Nanobody variants against an Actinomycetes carrier domain-containing protein

Target, a carrier domain-containing protein from Actinomycetes: MAALSQEEIRRRIGEYIEQQFLGESEVSELTDDTPLLEWSVLTSMNTSLLLSFIRTELGVVVPPTHITGRHFANLAAITDMVYSLAPQPAA

Starting nanobody, numbered sequentially along the chain: EVQLVESGGGVVQPGRSLRLSCAASGFTLSNDLMSWVRQAPGKGLEWIGDIYPDGSTIYNPSLKSLVTISRDDSTNTLYLQMNSLRAEDTAIYYCAKLDVSRLSLGMLWGKGTLVTVSS

Here is the predicted structure of the unmutated complex.
Amino acid sequence: MAALSQEEIRRRIGEYIEQQFLGESEVSELTDDTPLLEWSVLTSMNTSLLLSFIRTELGVVVPPTHITGRHFANLAAITDMVYSLAPQPAA
Amino acid sequence: EVQLVESGGGVVQPGRSLRLSCAASGFTLSNDLMSWVRQAPGKGLEWIGDIYPDGSTIYNPSLKSLVTISRDDSTNTLYLQMNSLRAEDTAIYYCAKLDVSRLSLGMLWGKGTLVTVSS
């Protein structure tokens, strides 16, 4: 599997959140800056499912030290965090 | 109210096995990501592994041959099986739950249970 670009990571996570989480929330549109915690888009259960998606579909394990409000505040923050943890090509 | 209570720690001899328990209350354990983490004396936290809602597990690569995480949904209890214990496994062991609320996301920790591996 080729290394995923940050844009591809953003796209896949964004689609997952839109398809799986937004149908039951007041949020009609997901942007990079949509406040996922403040607007209750993320819950304990669906964040657990999101972490499973990131592991199984993107190949990235998010360690407990990165499971923080800062990293999960919006799509841009999640994307940056996942990209930083993803395997990178050697220099 | 959400609570996590670890138990099963104590003094064990090197080479022995030990199973730790984490009794959960106030939530259904299988709905959330759960983790085991440990902290040796004078050291930082070391991640042991996770169990996901679908029951799949992932482990710290340095520990994966020595540990197994499981859960019993009928008793709402999480387990950590540890084999071939060594002195370096002496630590306080914590279970943790992914906890998300408005404006907050992180891990809710149990009280911990001490494991001492001593000859």

All structures and binding effects here are computed predictions, not measurements.

Trial 1. Asp32His + Tyr52Gln. In the binder, CDR1 Asp32 grazes target Ser44, Met45 and Ser48, while CDR2 Tyr52 lies against target Leu51, Ser52 and Arg55. Relative to the starting design, the pair gives a predicted equivalent binder, and the start remains the current lead. His32 only brushes target Ser44. Gln52 hydrogen-bonds to the target Ser48 backbone, perhaps offsetting its lost packing against Leu51 and Arg55.

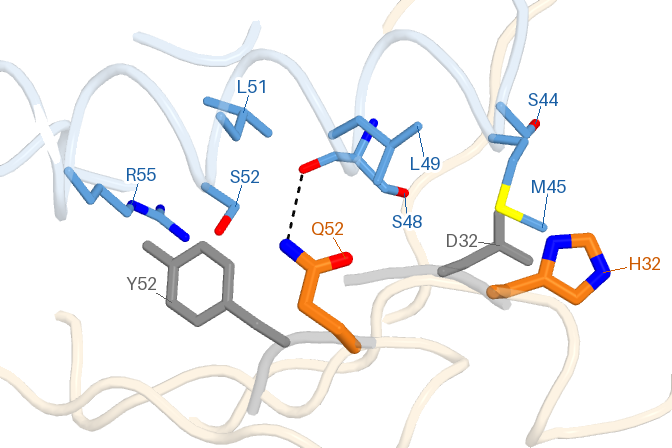
Asp32His + Tyr52Gln near target Ser44, Ser48, Leu51, Ser52 and Arg55, with old side chains gray, new ones orange and target residues blue. These views use one predicted model apiece and draw its polar contacts as dashes; some don't hold up in repeat predictions, and the text doesn't count them.

Trial 2. Asp50Asn + Leu105Phe. CDR2 Asp50 has no lasting target contact. CDR3 Leu105 sits against target Leu37, Ile67, Thr68 and Phe72 and shares a backbone hydrogen bond with Gly69. In this variant, the modelled hold on the target is about unchanged, and neither substitution is kept. Asn50 skims target Val62 and Pro64. Phe105 loses the hydrogen bond but adds packing with target Thr47 and Gly69, suggesting that this largely hydrophobic patch has room for a ring.

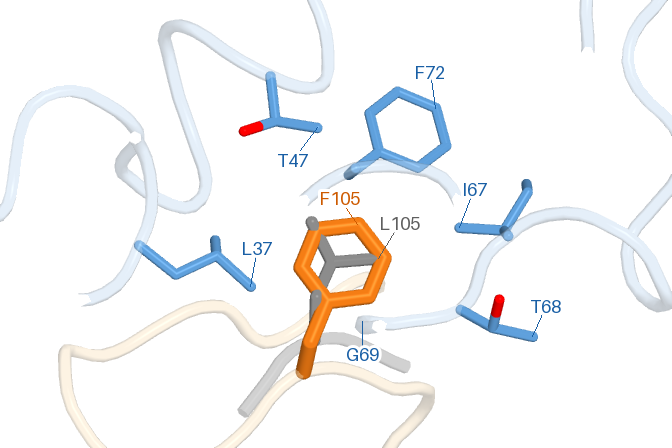
Leu105Phe among target Leu37, Thr47, Ile67, Thr68, Gly69 and Phe72.

Trial 3. Gly106Ile. CDR3 Gly106 makes only glancing contact with target Ile67. With this substitution, affinity will probably stay put, so the current lead stands. Ile106 engages that residue just as lightly, and its extra bulk apparently goes unused.

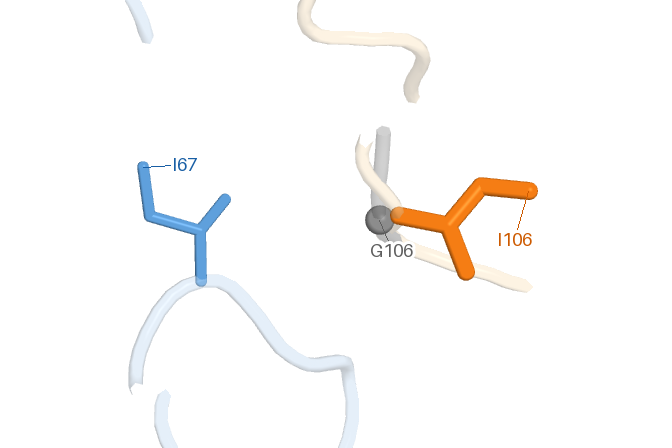
Gly106Ile beside target Ile67.

Trial 4. Leu105Ser. Binder Leu105 covers target Leu37, Ile67, Thr68 and Phe72. Relative to the current lead, serine makes a predicted poorer binder and is dropped. No reliable bound arrangement emerges, plausibly because a small polar side chain cannot cover the nonpolar patch.

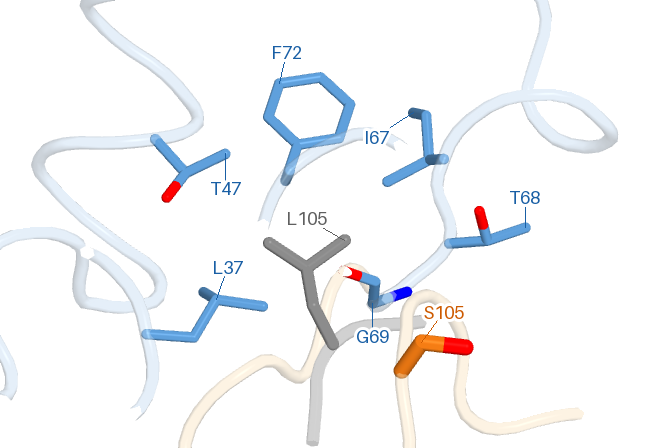
Leu105Ser with target Leu37, Ile67, Thr68 and Phe72.

Trial 5. Val100Glu. CDR3 Val100 rests against target Leu42, Thr43, Ser44 and Thr47, and its backbone hydrogen-bonds to Ser44. In the Val100Glu variant, the computed hold is weaker, and valine stays. The binder cannot be placed with confidence, so the new contacts are unknown. Partly burying a charge where the valine sat may be costly.

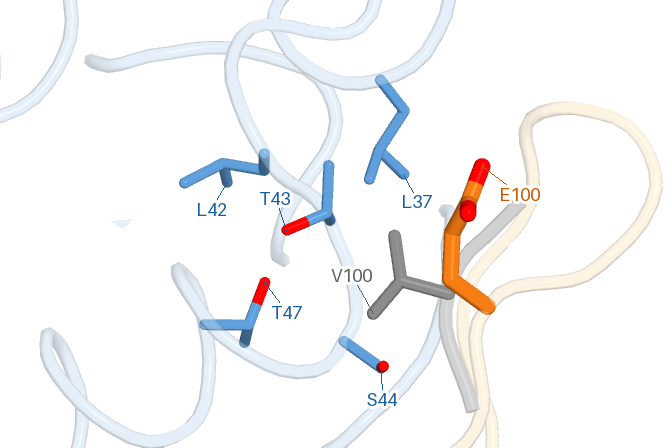
Val100Glu near target Leu42, Thr43, Ser44 and Thr47.

Trial 6. Leu33Phe. CDR1 Leu33 contacts Ser48 and Leu51 on a target helix, with a hydrogen bond from its backbone to Ser48. With phenylalanine here, affinity is expected to increase, and the variant becomes the current lead. Phe33 preserves those interactions and also reaches target Ile67. The larger ring probably helps by bridging two hydrophobic target side chains.

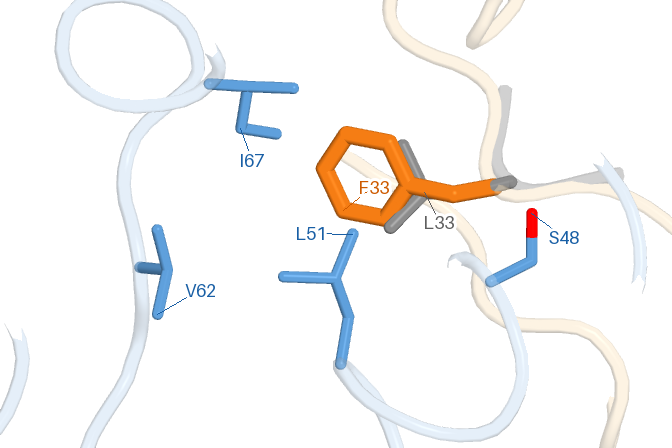
Leu33Phe among target Ser48, Leu51, Val62 and Ile67.

Trial 7. Phe33Gln. Binder Phe33 spans target Ser48, Leu51 and Ile67. Compared with the current lead, glutamine is predicted to make a far poorer binder, and phenylalanine is retained. The modelled complex is too uncertain to assign contacts. A flexible polar amide is presumably a poor match for the two aliphatic side chains.

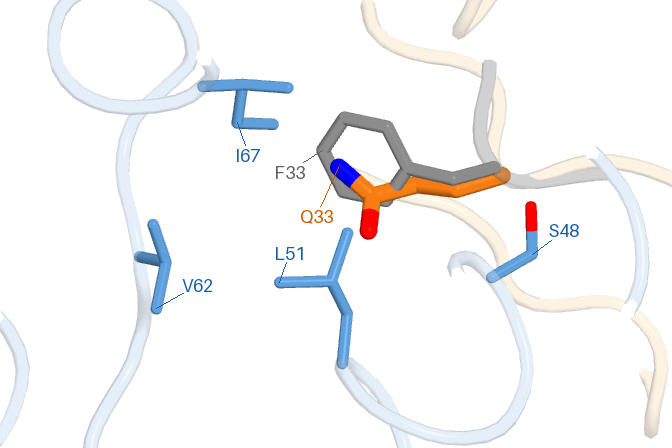
Phe33Gln among target Ser48, Leu51, Val62 and Ile67.

Trial 8. Asp32Leu. Binder Asp32 only brushes target Ser44, Met45 and Ser48. In the Asp32Leu variant, the predicted hold is stronger, so Leu32 joins Phe33 in the current lead. Leucine settles against target Ser44. Since histidine made only light contact and brought no gain within the trial 1 pair, nonpolar packing may matter more than removing the charge.

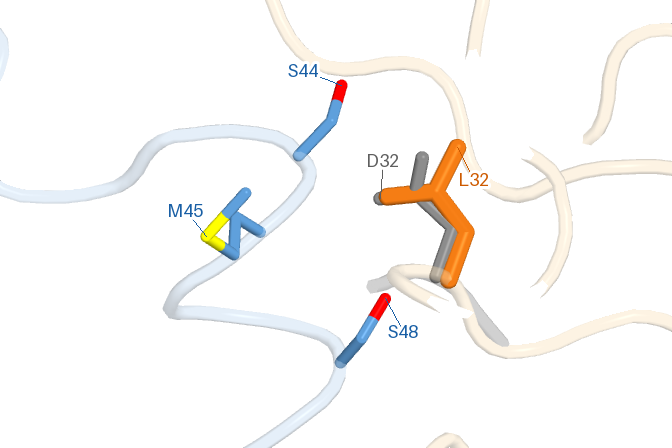
Asp32Leu beside target Ser44, Met45 and Ser48.

Trial 9. Leu103Gly + Leu105Ile. In CDR3, Leu103 has no persistent target contact, while Leu105 meets target Leu37, Ile67, Thr68 and Phe72 and hydrogen-bonds to Gly69. With both substitutions, affinity will probably increase, and both enter the current lead. Gly103 forms a backbone-to-backbone hydrogen bond with target Leu37. Ile105 keeps the packing but loses the Gly69 bond. Elsewhere, binder Phe33 gains target Pro64, binder Leu98 replaces Met107 against target Ile67, and binder Arg102 loses a hydrogen bond to target Ser40. Glycine's flexibility may let the loop seat better, but neither substitution can be credited alone.

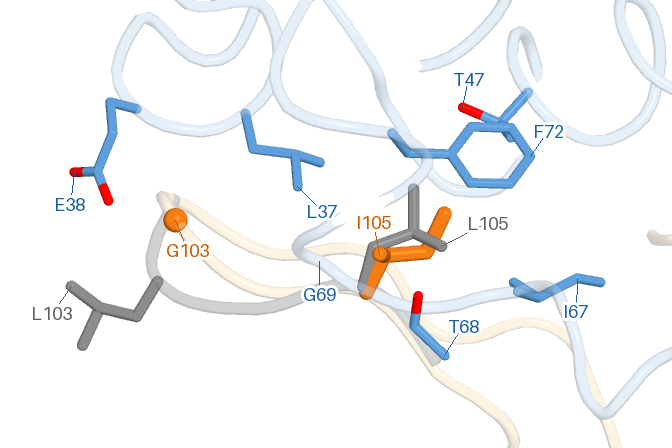
Leu103Gly + Leu105Ile with target Leu37, Glu38, Ile67, Gly69 and Phe72.

Trial 10. Ser35Gly + Asp54Pro. CDR1 Ser35 grazes target Pro64, and CDR2 Asp54 grazes target Ser52 and Arg55. Relative to the current lead, the pair makes a poorer binder in the prediction and is set aside. Neither new residue keeps steady contact, although the binder Pro53 backbone gains a hydrogen bond to target Ser52. These small contact changes do not clearly explain the loss.

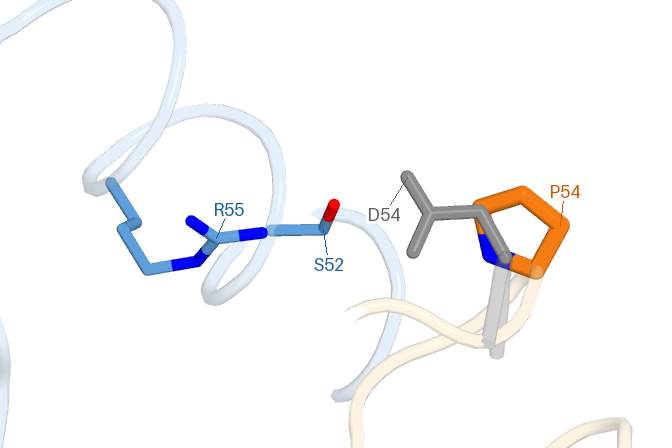
Asp54Pro near target Ser52 and Arg55.

Trial 11. Val100Gln. Binder Val100 now lies against target Leu42, Thr43 and Ser44. In the Val100Gln variant, the modelled hold is weaker, and valine is kept. Gln100 retains the backbone hydrogen bond to target Ser44 but loses Leu42. Binder Gly103 also loses its bond to target Leu37, while Ile105 gains one to target Gly69. Taken with trial 5, this suggests that the site prefers a compact nonpolar side chain to a long polar one, charged or not.

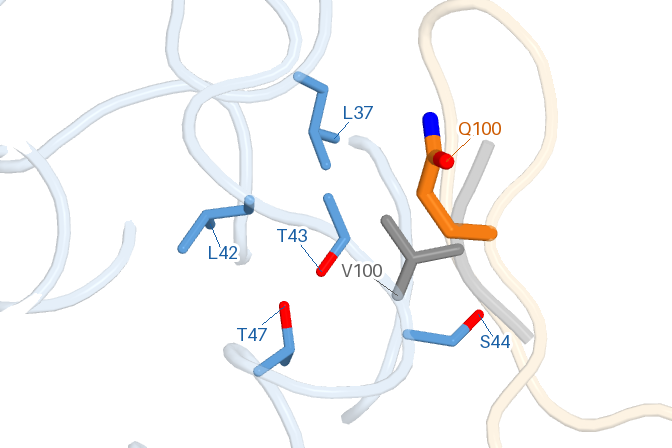
Val100Gln near target Leu37, Leu42, Thr43 and Ser44.

Trial 12. Asp50Met. In the current lead, Asp50 just reaches target Pro64. With methionine here, affinity is expected to stay about level, and the substitution is not carried forward. Met50 packs against target Pro64 as binder Phe33 loses that contact. This exchange may explain the lack of gain despite a few added contacts elsewhere.

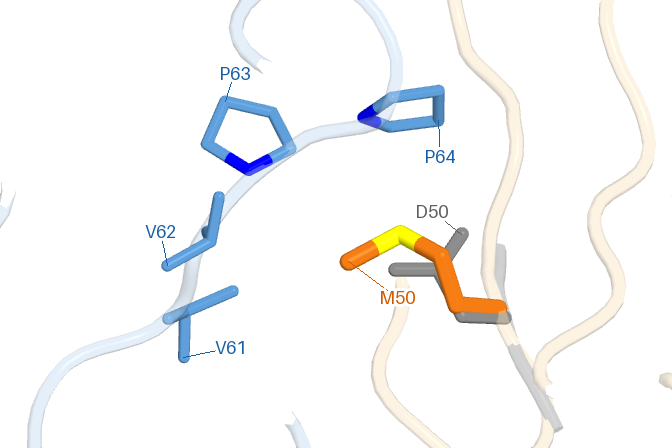
Asp50Met beside target Val61, Val62, Pro63 and Pro64.

Trial 13. Ile105Val + Gly106Asp. Binder Ile105 contacts target Leu37, Ile67, Thr68 and Phe72, while Gly106 skims target Ile67. Against the current lead, the pair yields a predicted poorer binder and is dropped. Both positions keep their partners, though binder Phe33 loses target Pro64. Valine may fill the patch less fully, or aspartate may be unfavorable beside a hydrophobic residue; the trial cannot separate the two.

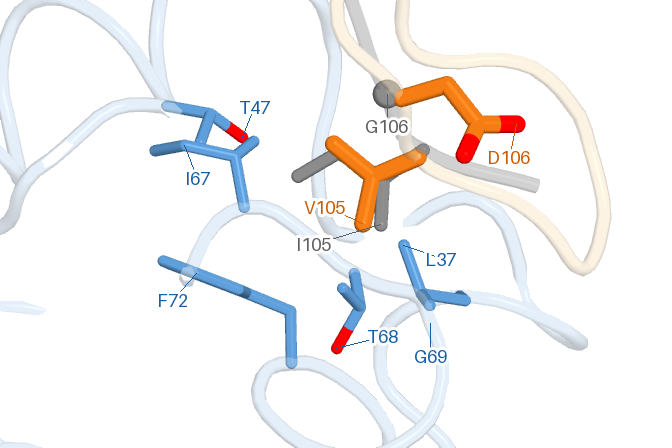
Ile105Val + Gly106Asp with target Leu37, Ile67, Thr68 and Phe72.

Trial 14. Leu98Thr. CDR3 Leu98 nestles against target Thr47, Ser48 and Ile67. In the Leu98Thr variant, the computed hold is weaker, so leucine remains. Thr98 trades that packing for hydrogen bonds to target Ser48 and the Ser44 backbone. Such bonds must compete with water and apparently do not repay the lost nonpolar contact.

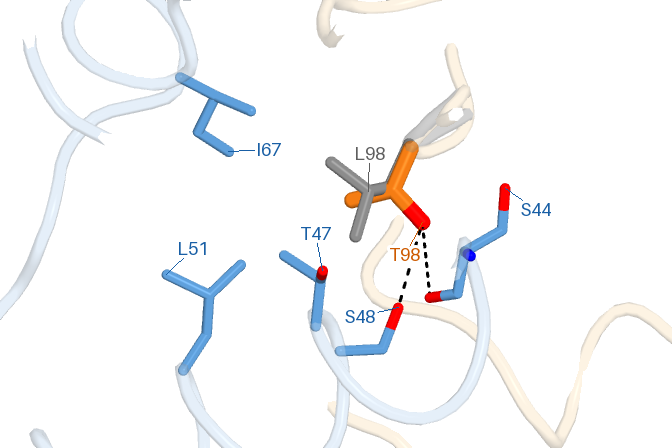
Leu98Thr among target Ser44, Thr47, Ser48 and Ile67.

Trial 15. Ser56Asp. CDR2 Ser56 hydrogen-bonds to target Arg55. With aspartate in its place, affinity will probably stay put, and the current lead stands. Binder Asp56 and Asp54 both form salt bridges with the arginine. The cost of stripping water from these charges may cancel their attraction.

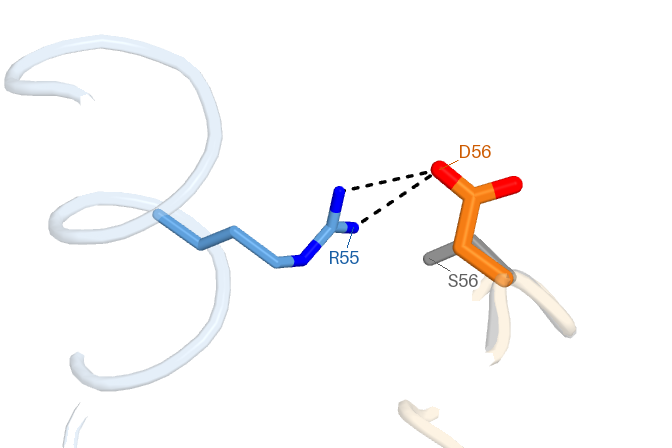
Ser56Asp beside target Arg55.

Trial 16. Pro53Ile + Leu98Tyr. CDR2 Pro53 leans on target Ser48 and Leu49, and CDR3 Leu98 on target Thr47, Ser48 and Ile67. Relative to the current lead, the pair is predicted to make a far poorer binder and is not kept. Ile53 retains only target Leu49, Tyr98 retains only target Ile67, and binder Phe33 and Ile105 lose target Pro64 and Phe72, respectively. Added bulk may disturb the fit against the helix, though either substitution could be responsible.

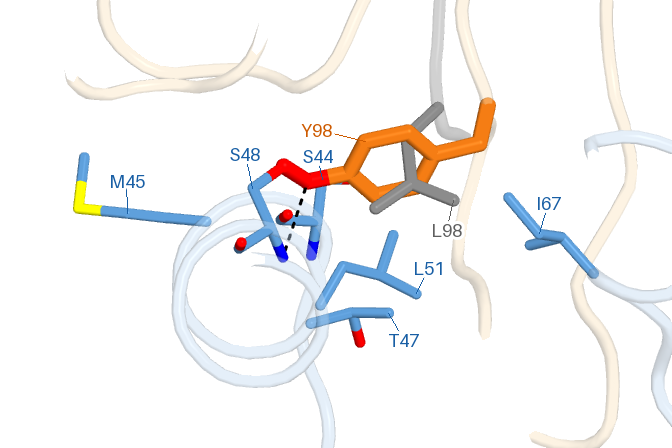
Leu98Tyr among target Ser44, Thr47, Ser48, Leu51 and Ile67.

The best design overall is the lead from trial 9, carrying Asp32Leu + Leu33Phe + Leu103Gly + Leu105Ile. It is predicted to bind far better than the start, with a confidently modelled interface.

Final sequence: EVQLVESGGGVVQPGRSLRLSCAASGFTLSNLFMSWVRQAPGKGLEWIGDIYPDGSTIYNPSLKSLVTISRDDSTNTLYLQMNSLRAEDTAIYYCAKLDVSRGSIGMLWGKGTLVTVSS

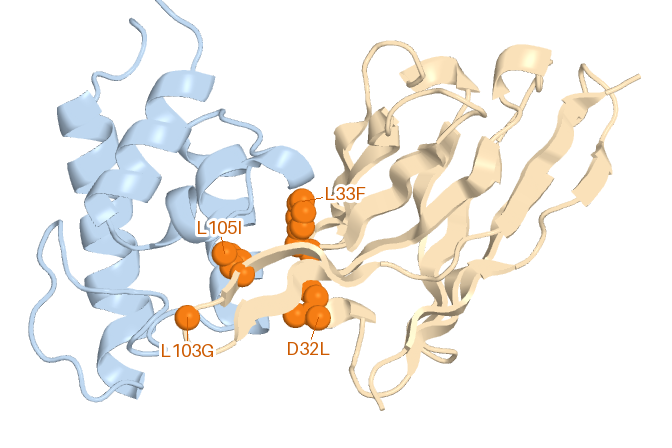
The whole final complex, with the target pale blue, the binder pale orange and side chains that differ from the start as orange spheres.

For this target, the predictions favor well-fitted nonpolar side chains against the helix from Ser44 to Arg55 and the neighboring loops. In the binder's CDR1, that means leucine at 32 against target Ser44 and phenylalanine at 33 between target Leu51 and Ile67. In CDR3, they favor leucine at 98, valine at 100 and a sizeable hydrophobic residue at 105 over target Leu37, Ile67 and Phe72, with Ile105 plus Gly103 the best combination tried. CDR2 Tyr52, Pro53 and Ser56 cover the helix toward target Arg55, where added salt bridges bring no predicted gain, and extra bulk at binder position 50 or 106 brings none either. The predictions argue against polar replacements at binder positions 33, 98, 100 and 105, even when new hydrogen bonds form, and against the pairs Ser35Gly + Asp54Pro, Ile105Val + Gly106Asp and especially Pro53Ile + Leu98Tyr.